# Substitutions in a minibinder against ADP-ribosylation factor

The target is a eukaryotic ADP-ribosylation factor.

Target sequence: MGNTFANLFKSFFGKKEMRILMVGLDAAGKTTILYKLKLGEIVTTIPTIGFNVETVEYKNISFTVWDVGGQDKIRPLWRHYFQNTQGLIFVVDSNDRERVTEAREELSRMLSEDELRDAVLLVFANKQDLPNAMNAAEITEKLGLHALRHRSWYIQATCATSGDGLYEGLDWLSNQLKNPK

Starting binder sequence: MEIEVFVFRENDDTYRIEMYEDGEPKYIPLKLPDPDEEDILNTIVTEFLRRGWTLVSIEGSDEDNVIVYKLRFRKKDDDGDLENLDAYIYFFEN

Co-folded model of the target and the binder:
């Protein structure tokens, strides 16, 4: 018995601390995903006004979540959370064509951080249940994932409210973390 | 079920796309001027979508000057069961 999502990471228990960041624009579905993982109590920290951080800790693994696309002056505070980060989950609202370019800019900025250069990239193309949602290939194009080099990436169609796609994406992520290139 | 798609650059402006299904080559015509990897990828995805598949995920990587995409598609068969198709797409530089 045990949590299905926690079992994906069981080979990492009892080792060095690991942080998995989950970021994206507001309203992309990050908090819903965090609740669906059922890993424990979500703790909210507010380092400064306008920067809310949600964290769930399960053994030596921390899932840390915040909205990107805020004011430039809070971005230096993000670096506190880059330490011990080996997985980056970027959540995008597949139905929000108006903001997908903003999402690309924020993703690109994150991937340029020195502390994240070796982080494995998982993208959740969320809200795929909506009839006009961009499919995973369209999101790949809009986010510029096709141009990434020396970084394996994976984009998964998801519906956070039903949980569809979450296991498959996290399974890929955990396997990448076990067998780094 | 696995399918391999090979993308060969024949010269500066032309590509040949070979798809192998059950050991037999199939060809996907490319009609775009000055296509890039994204254009070719979208052409391949569109072909599977036209066959009734739904795109579930894409994995991207590069090794030894070969760019590799793994696409996973799903479709319901006649019995209502989910059928998976993995398409491996290889881009070769000349």
């Amino acid at each position: 018995m045990g949590n299905t999502f926690a079992n994906l990471f069981k080979s990492f228990f009892g080792k060095k601390e690991m942080r998995i960041l989950m970021v994206g624009l507001d309203a992309a579905g990050k908090t819903t995903i965090l609740y669906k993982l059922k890993l424990g109590e979500i703790v909210t920290t507010i380092p400064t006004i306008g920067f809310n951080v949600e964290t769930v800790e399960y053994k030596n693994i921390s899932f840390t979540v915040w909205d990107v696309g805020g004011q430039d002056k809070i971005r230096p505070l993000w670096r506190h959370y880059f330490q011990n980060t080996q997985g980056l989950i970027f959540v995008v609202d597949s139905n929000d064509r108006e903001r997908v370019t903003e999402a690309r800019e924020e993703l690109s900025r994150m991937l340029s951080e020195d502390e994240l250069r070796d982080a494995v990239l998982l993208v959740f193309a969320n809200k795929q249940d909506l009839p006009n949602a961009m499919n995973a290939a369209e999101i790949t194009e809009k986010l510029g994932l096709h141009a990434l080099r020396h970084r394996s990436w994976y984009i998964q169609a998801t519906c956070a409210t039903s949980g569809d796609g979450l296991y498959e994406g996290l399974d890929w992520l955990s396997n990448q973390l076990k067998n780094p290139k | 079920m696995e399918i391999e798609v090979f993308v060969f650059r024949e010269n500066d402006d032309t590509y040949r796309i070979e798809m192998y299904e059950d050991g037999e080559p199939k060809y996907i015509p490319l009609k775009l001027p000055d296509p890039d990897e994204e254009d070719i990828l979208n052409t391949i995805v569109t072909e599977f979508l036209r066959r009734g598949w739904t795109l579930v995920s894409i994995e991207g990587s590069d090794e030894d000057n070969v760019i590799v995409y793994k696409l996973r598609f799903r479709k319901k068969d006649d019995d209502g069961d989910l059928e998976n198709l993995d398409a491996y797409i290889y881009f070769f530089e000349n």

All structures and binding outcomes here are computed predictions, not measurements.

## Variant 1: N42D and E59Q

The predicted annotation for N42D with E59Q is affinity-reducing. In the binder's third strand, E59 lies against target Y154 and W172 and hydrogen-bonds to W172. Glutamine keeps the packing but loses the bond, perhaps because an amide is a weaker acceptor than a carboxylate. In the binder's first helix, N42D gives up a faint contact with target E141, which may repel the new acid. The starting sequence remains the working design.

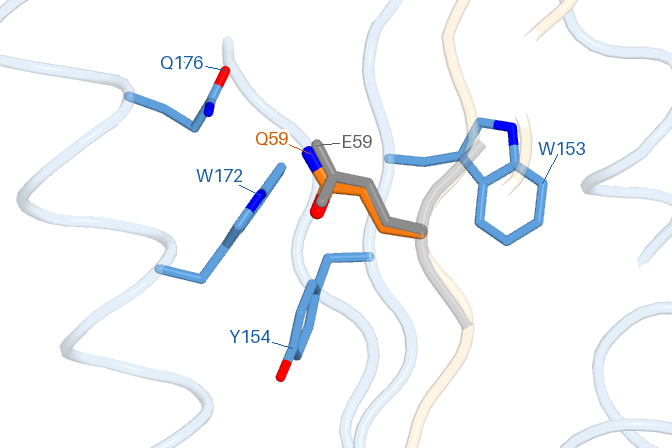
E59Q near target Y154 and W172, with the old side chain gray, the new one orange and target residues blue. Throughout, dashed lines are the polar contacts of just the one model drawn; the description keeps to bonds found in a majority of the models.

## Variant 2: S57I, E59W and E63Q

Applied to this binder, S57I, E59W and E63Q are predicted to be highly detrimental to binding. The variant cannot be placed reliably on the target, so only the old contacts offer clues. Binder S57 hydrogen-bonds to target Y154 and touches Q156; isoleucine has no hydroxyl, and tryptophan at 59 may crowd the same surface. Binder E63 only grazes target K181.

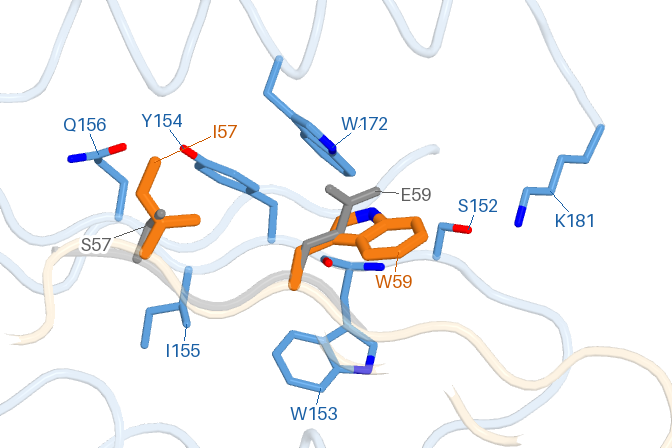
S57I and E59W overlaid on the working design's pose, near target Y154, Q156 and W172.

## Variant 3: E59A and E63K

The predicted effect of E59A with E63K is that binding gets much weaker. No dependable bound arrangement emerges. Alanine is probably too short to cover target Y154 and W172, and its side chain cannot hydrogen-bond. Lysine at binder position 63 could also put a positive charge near target K181.

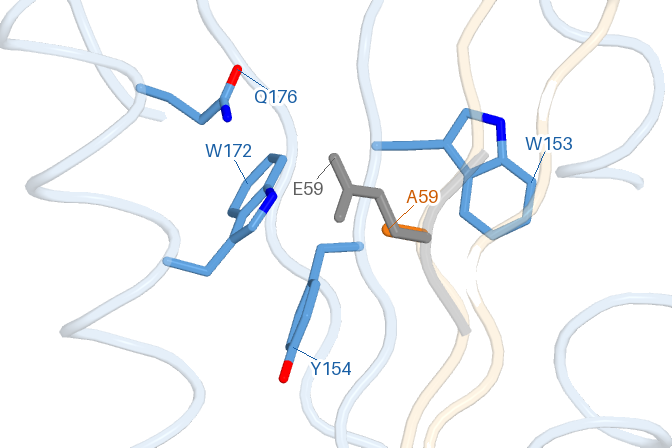
E59A beside target Y154, W172 and Q176.

## Variant 4: E59S and I67E

The E59S, I67E variant is modelled to bind far less tightly than the working design. Its position on the target is uncertain. Serine likely lacks the reach of binder E59 toward target W172, while I67E, in the fourth strand, replaces a hydrophobic side chain resting against target R149. Any attraction between the new acid and that arginine appears insufficient to compensate.

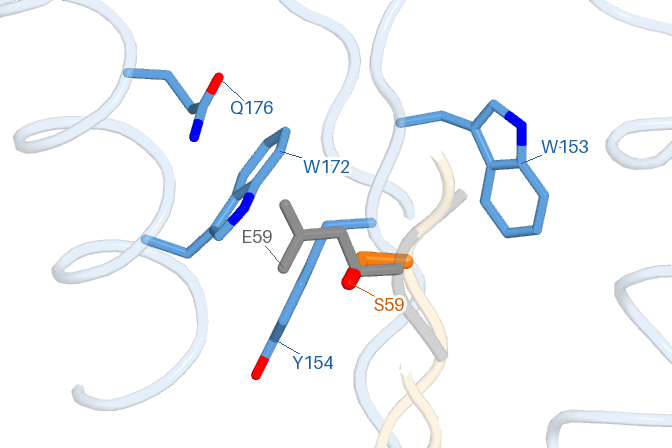
E59S superimposed on the working design's pose, with target Y154 and W172.

## Variant 5: G60F and D62Q

The computed annotation for G60F with D62Q is roughly affinity-neutral. Binder F60 retains glycine's backbone hydrogen bond to target W153 and adds packing against W153 and R149. Binder Y69 also gains a hydrogen bond to target H146. However, D62Q loses a bond to the backbone of target H150 and most of its contact with R149. Gains and losses may cancel, and neither substitution is carried forward.

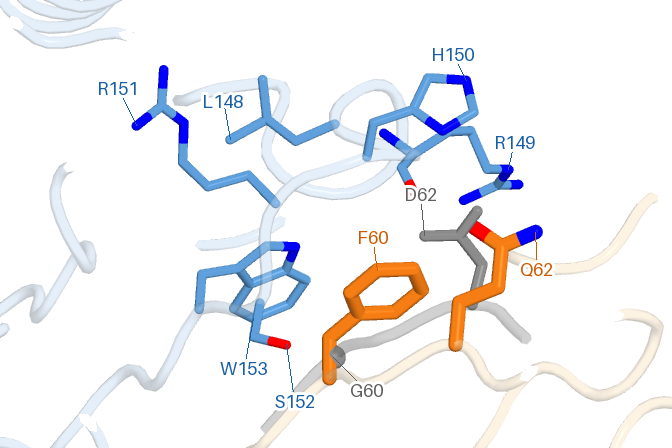
G60F and D62Q alongside target R149, H150 and W153.

## Variant 6: G60S and E63I

In this binder, G60S with E63I is predicted to be very harmful to binding. Binder S60 keeps the backbone bond to target W153 and touches that residue, while E63I loses a marginal contact with target K181. Nearby, binder D62 and I67 both leave target R149, and D62 loses its bond to the target H150 backbone. Either substitution could be unsettling this end of the strand.

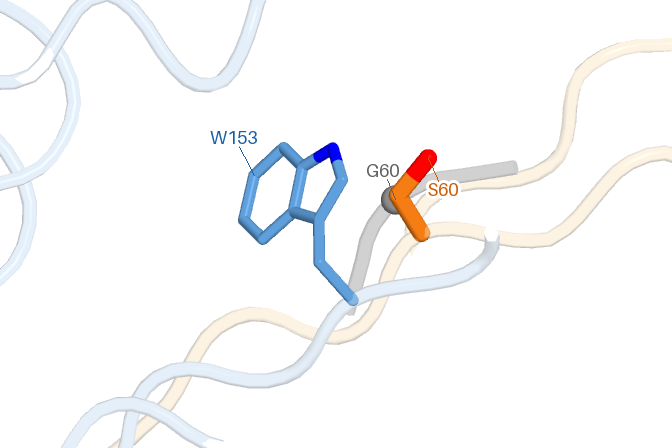
G60S next to target W153.

## Variant 7: E59M and E63Y

The expected effect of E59M with E63Y is much weaker binding. The prediction yields no trustworthy complex. Methionine is about as long as glutamate but is a poor hydrogen-bond acceptor, which suggests that length alone does not satisfy target W172. The tyrosine at binder position 63 may share the blame.

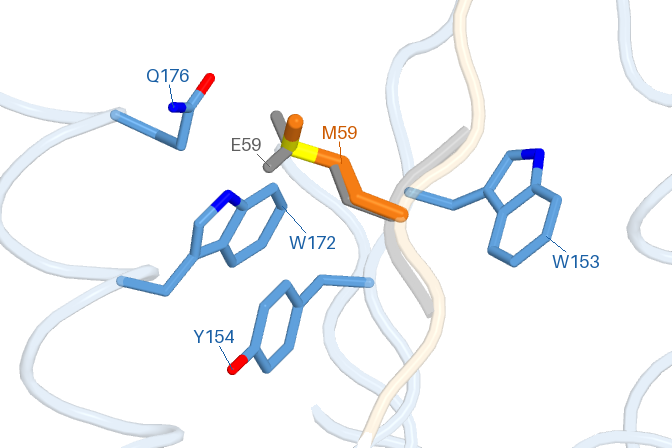
E59M with target W153, Y154 and W172.

## Variant 8: E37D and E38A

The E37D, E38A variant is predicted to bind more tightly than the working design. In the first helix, binder D37 preserves the salt bridge to target R149 and adds contact with H146. Binder E38 hydrogen-bonds to target H146 but holds its negative charge close to E141. Alanine gives up the bond and still touches both residues, so relief of repulsion is a plausible contributor. Both substitutions enter the working design.

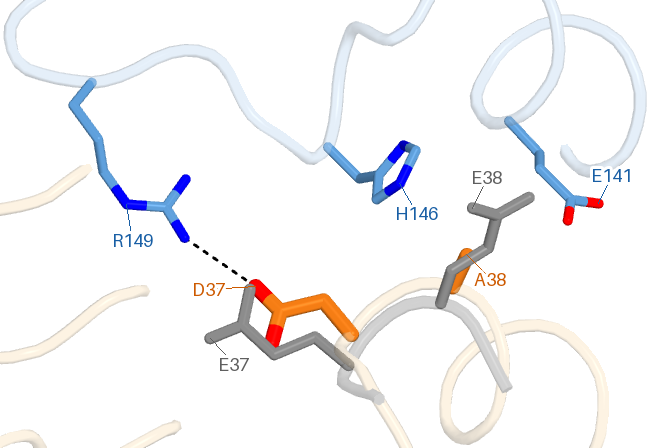
E37D and E38A near target E141, H146 and R149.

## Variant 9: E59M and G60W

For E59M with G60W, the predicted annotation is strongly affinity-reducing. The binding geometry is unresolved. Methionine again removes the carboxylate that bonds to target W172. Tryptophan may be too large beside target W153, although variant 5 accommodates phenylalanine at binder position 60, so a ring there is not necessarily harmful.

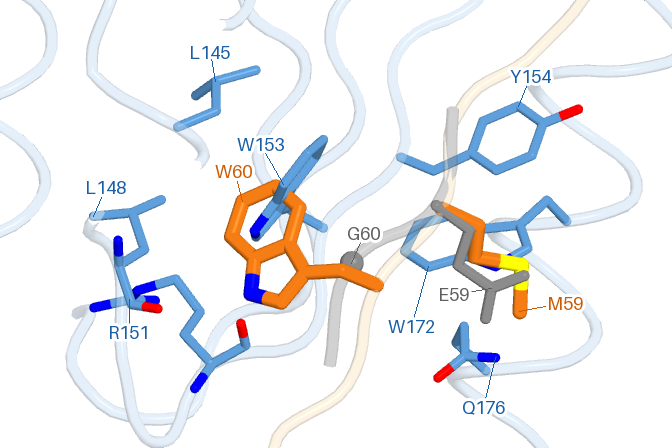
E59M and G60W laid onto the working design's pose, among target L148, W153, Y154 and W172.

## Variant 10: L55Y and Y69L

Applied together, L55Y and Y69L are predicted to be severely detrimental to binding. The new contacts cannot be assigned with confidence. Binder L55 sits against target A136 and A137, where tyrosine may not fit. Binder Y69 leans on target W153 and hydrogen-bonds to the H146 backbone, and leucine supplies neither its ring nor its hydroxyl.

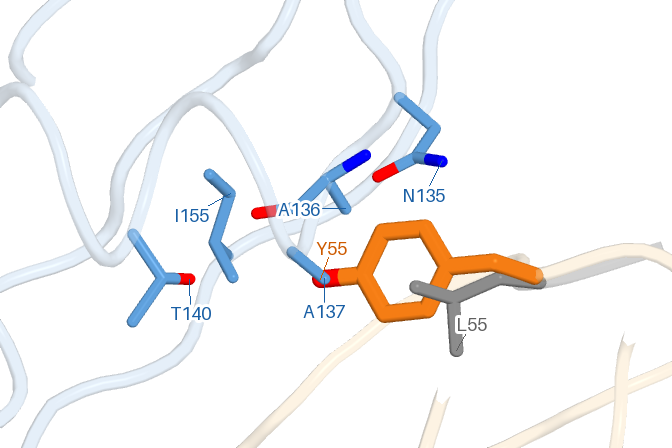
L55Y overlaid on the working design's pose, by target N135, A136 and A137.

## Variant 11: D62E, I67M and Y69F

The computed effect of D62E, I67M and Y69F is that binding gets stronger. Binder F69 loses tyrosine's bond to the target H146 backbone but nestles against H146 and W153, suggesting that the ring matters more than the hydroxyl. Binder M67 maintains contact with target R149, while binder E62 lets go of R149 and keeps a hydrogen bond to target H150.

The helix contacts shift too: binder L41 now meets target A137 and T140, binder D37 leaves target H146, and binder D39 approaches the like-charged target E141. No single substitution can be credited, and all three join the working design.

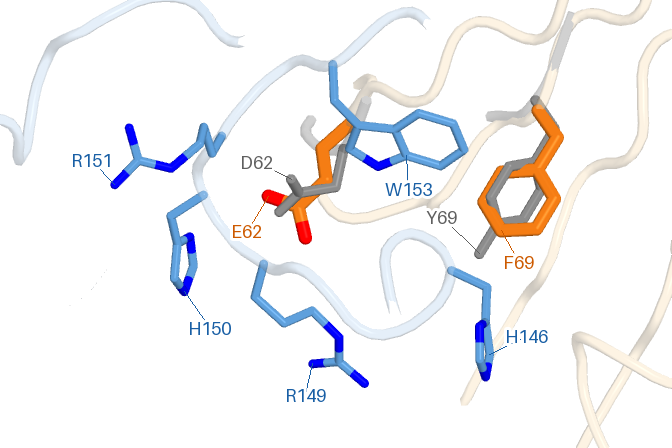
D62E and Y69F with target H146, R149, H150 and W153.

## Variant 12: I58F and E62H

The I58F, E62H variant is expected to bind far less tightly than the working design. It settles into no reliable orientation. Binder I58 fits among target A136, A137, W153 and I155 and pairs its backbone with I155, so a rigid ring could pry the strands apart. E62H also replaces the acid that hydrogen-bonds to target H150.

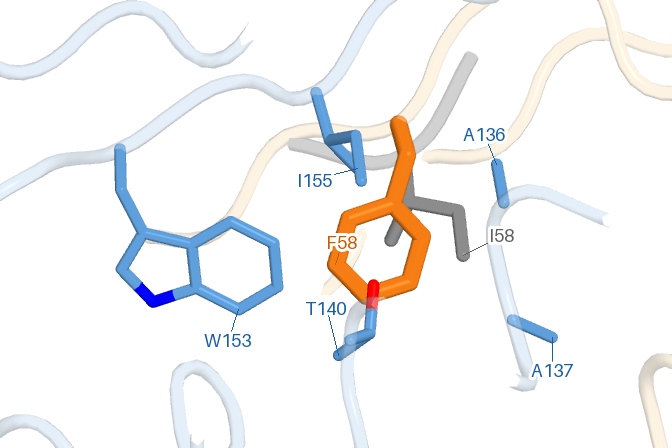
I58F superimposed on the working design's pose, among target A136, A137, W153 and I155.

## Variant 13: I58L and M67Y

The modelled annotation for I58L with M67Y is strongly affinity-reducing. Again the complex is too uncertain to interpret. Leucine matches isoleucine in size but branches differently, so shape or strand preference may matter at binder position 58. Alternatively, tyrosine may fit poorly where binder M67 meets target R149.

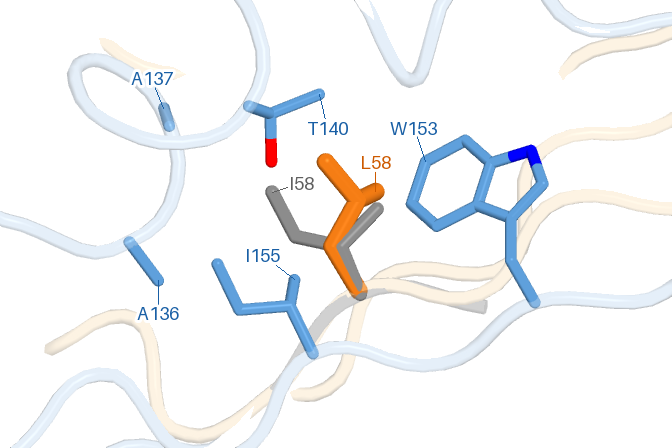
I58L near target A137, T140, W153 and I155.

## Variant 14: L55D and E59M

In this binder, L55D with E59M is predicted to be highly unfavorable for binding. Binder D55 touches target N135 and hydrogen-bonds to the backbone of A136 and A137, in place of leucine's nonpolar packing. Binder M59 still touches target W172 but loses the hydrogen bond and the Y154 contact. Binder L41 also leaves target A137 and T140, and binder V56 loses its backbone bond to target Q156. The new polar bonds apparently cannot repay these losses.

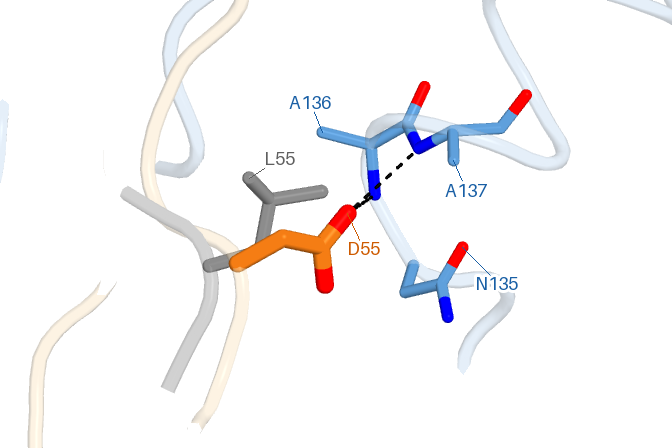
L55D beside target N135, A136 and A137.

## Variant 15: E2I, N42V and T43K

The predicted effect of E2I, N42V and T43K is much weaker binding. In the working design, N42 hydrogen-bonds to target E141, whereas valine only rests against E141 and A137. Binder L41 separates from target A137 and T140, and binder L55 from A137, though binder M67 gains contact with target A147. Binder positions 2 and 43 make no lasting target contact before or after, but could affect the fold.

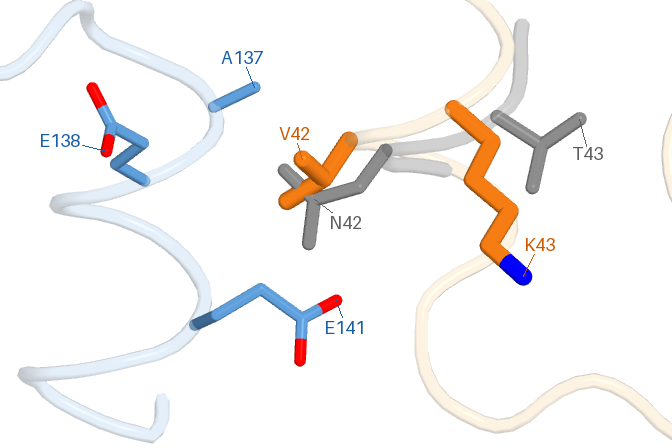
N42V and T43K with target A137, E138 and E141.

## Variant 16: V56R and S61Y

The V56R, S61Y variant is computed to bind more tightly than the working design. Binder R56 keeps valine's backbone bonds to target Q156 and A157 and adds a salt bridge to D164. Binder Y61, like the serine before it, only skims target S152, and binder E62 loses a hydrogen bond to target H150. The salt bridge is the likeliest explanation, though V56R is not tested alone. Both substitutions are carried forward.

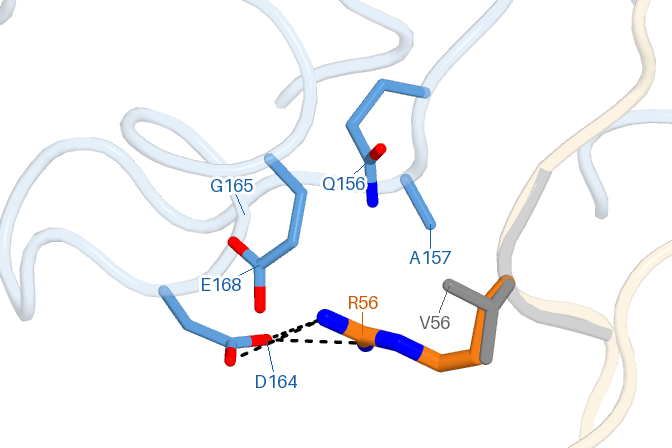
V56R near target Q156, A157 and D164.

## Variant 17: I28Q, L41I and I44T

For I28Q, L41I and I44T, the predicted annotation is affinity-reducing. Binder L41 presses against target A137 and T140, whereas isoleucine only brushes A137 and H146, perhaps because it branches closer to the backbone. Binder positions 28 and 44 have no persistent target contact in either form, but making them polar may loosen the binder's own packing. The working design is unchanged.

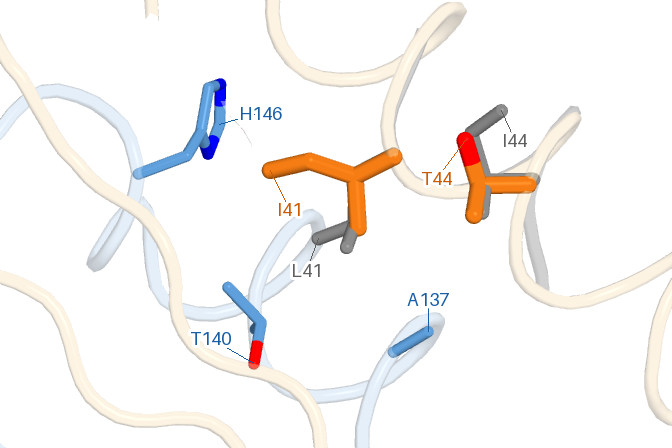
L41I and I44T with target A137, T140 and H146.

## The final design

The best design is variant 16, which carries E37D, E38A, V56R, S61Y, D62E, I67M and Y69F. It is predicted to bind far better than the starting design, and its interface is modelled with confidence.

Final binder sequence: MEIEVFVFRENDDTYRIEMYEDGEPKYIPLKLPDPDDADILNTIVTEFLRRGWTLRSIEGYEEDNVMVFKLRFRKKDDDGDLENLDAYIYFFEN

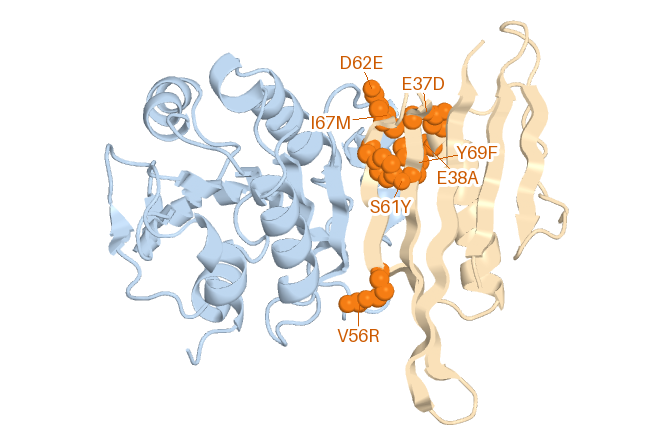
The final complex, with the target pale blue, the binder pale orange and side chains that differ from the start as orange spheres.

## What this target wants from a binder

The predictions favor a binder strand that pairs with the target's strand, with backbone bonds from binder positions 56, 58 and 60 to target A157, I155 and W153. Because every variant combines substitutions, side-chain preferences are inferences. Along this strand they point to leucine at 55 against target A136 and A137, arginine at 56 toward target D164, serine at 57 for target Y154, and isoleucine at 58 in the hydrophobic patch by target W153 and I155. Glutamate at 59 supplies both packing and a hydrogen bond to target W172, and every variant replacing it is predicted to bind worse.

On the binder helix, the predictions favor an acid at 37 for target R149, a small neutral residue at 38 and a hydrogen-bond donor at 42 beside target E141, and L41 and V45 over target A137. Elsewhere they favor an acid at 62 for target H150, a flexible nonpolar chain at 67 along target R149, and an aromatic ring at 69 against target H146 and W153. Binder R74, never varied, forms a salt bridge with target E168.

The predictions argue against acids at binder positions 38 and 42, large rings at 55, 58 or 67, and treating leucine and isoleucine as interchangeable at 41 or 58. They also call for caution at positions with little target contact: every variant changing binder E63 fares far worse, though always alongside another substitution.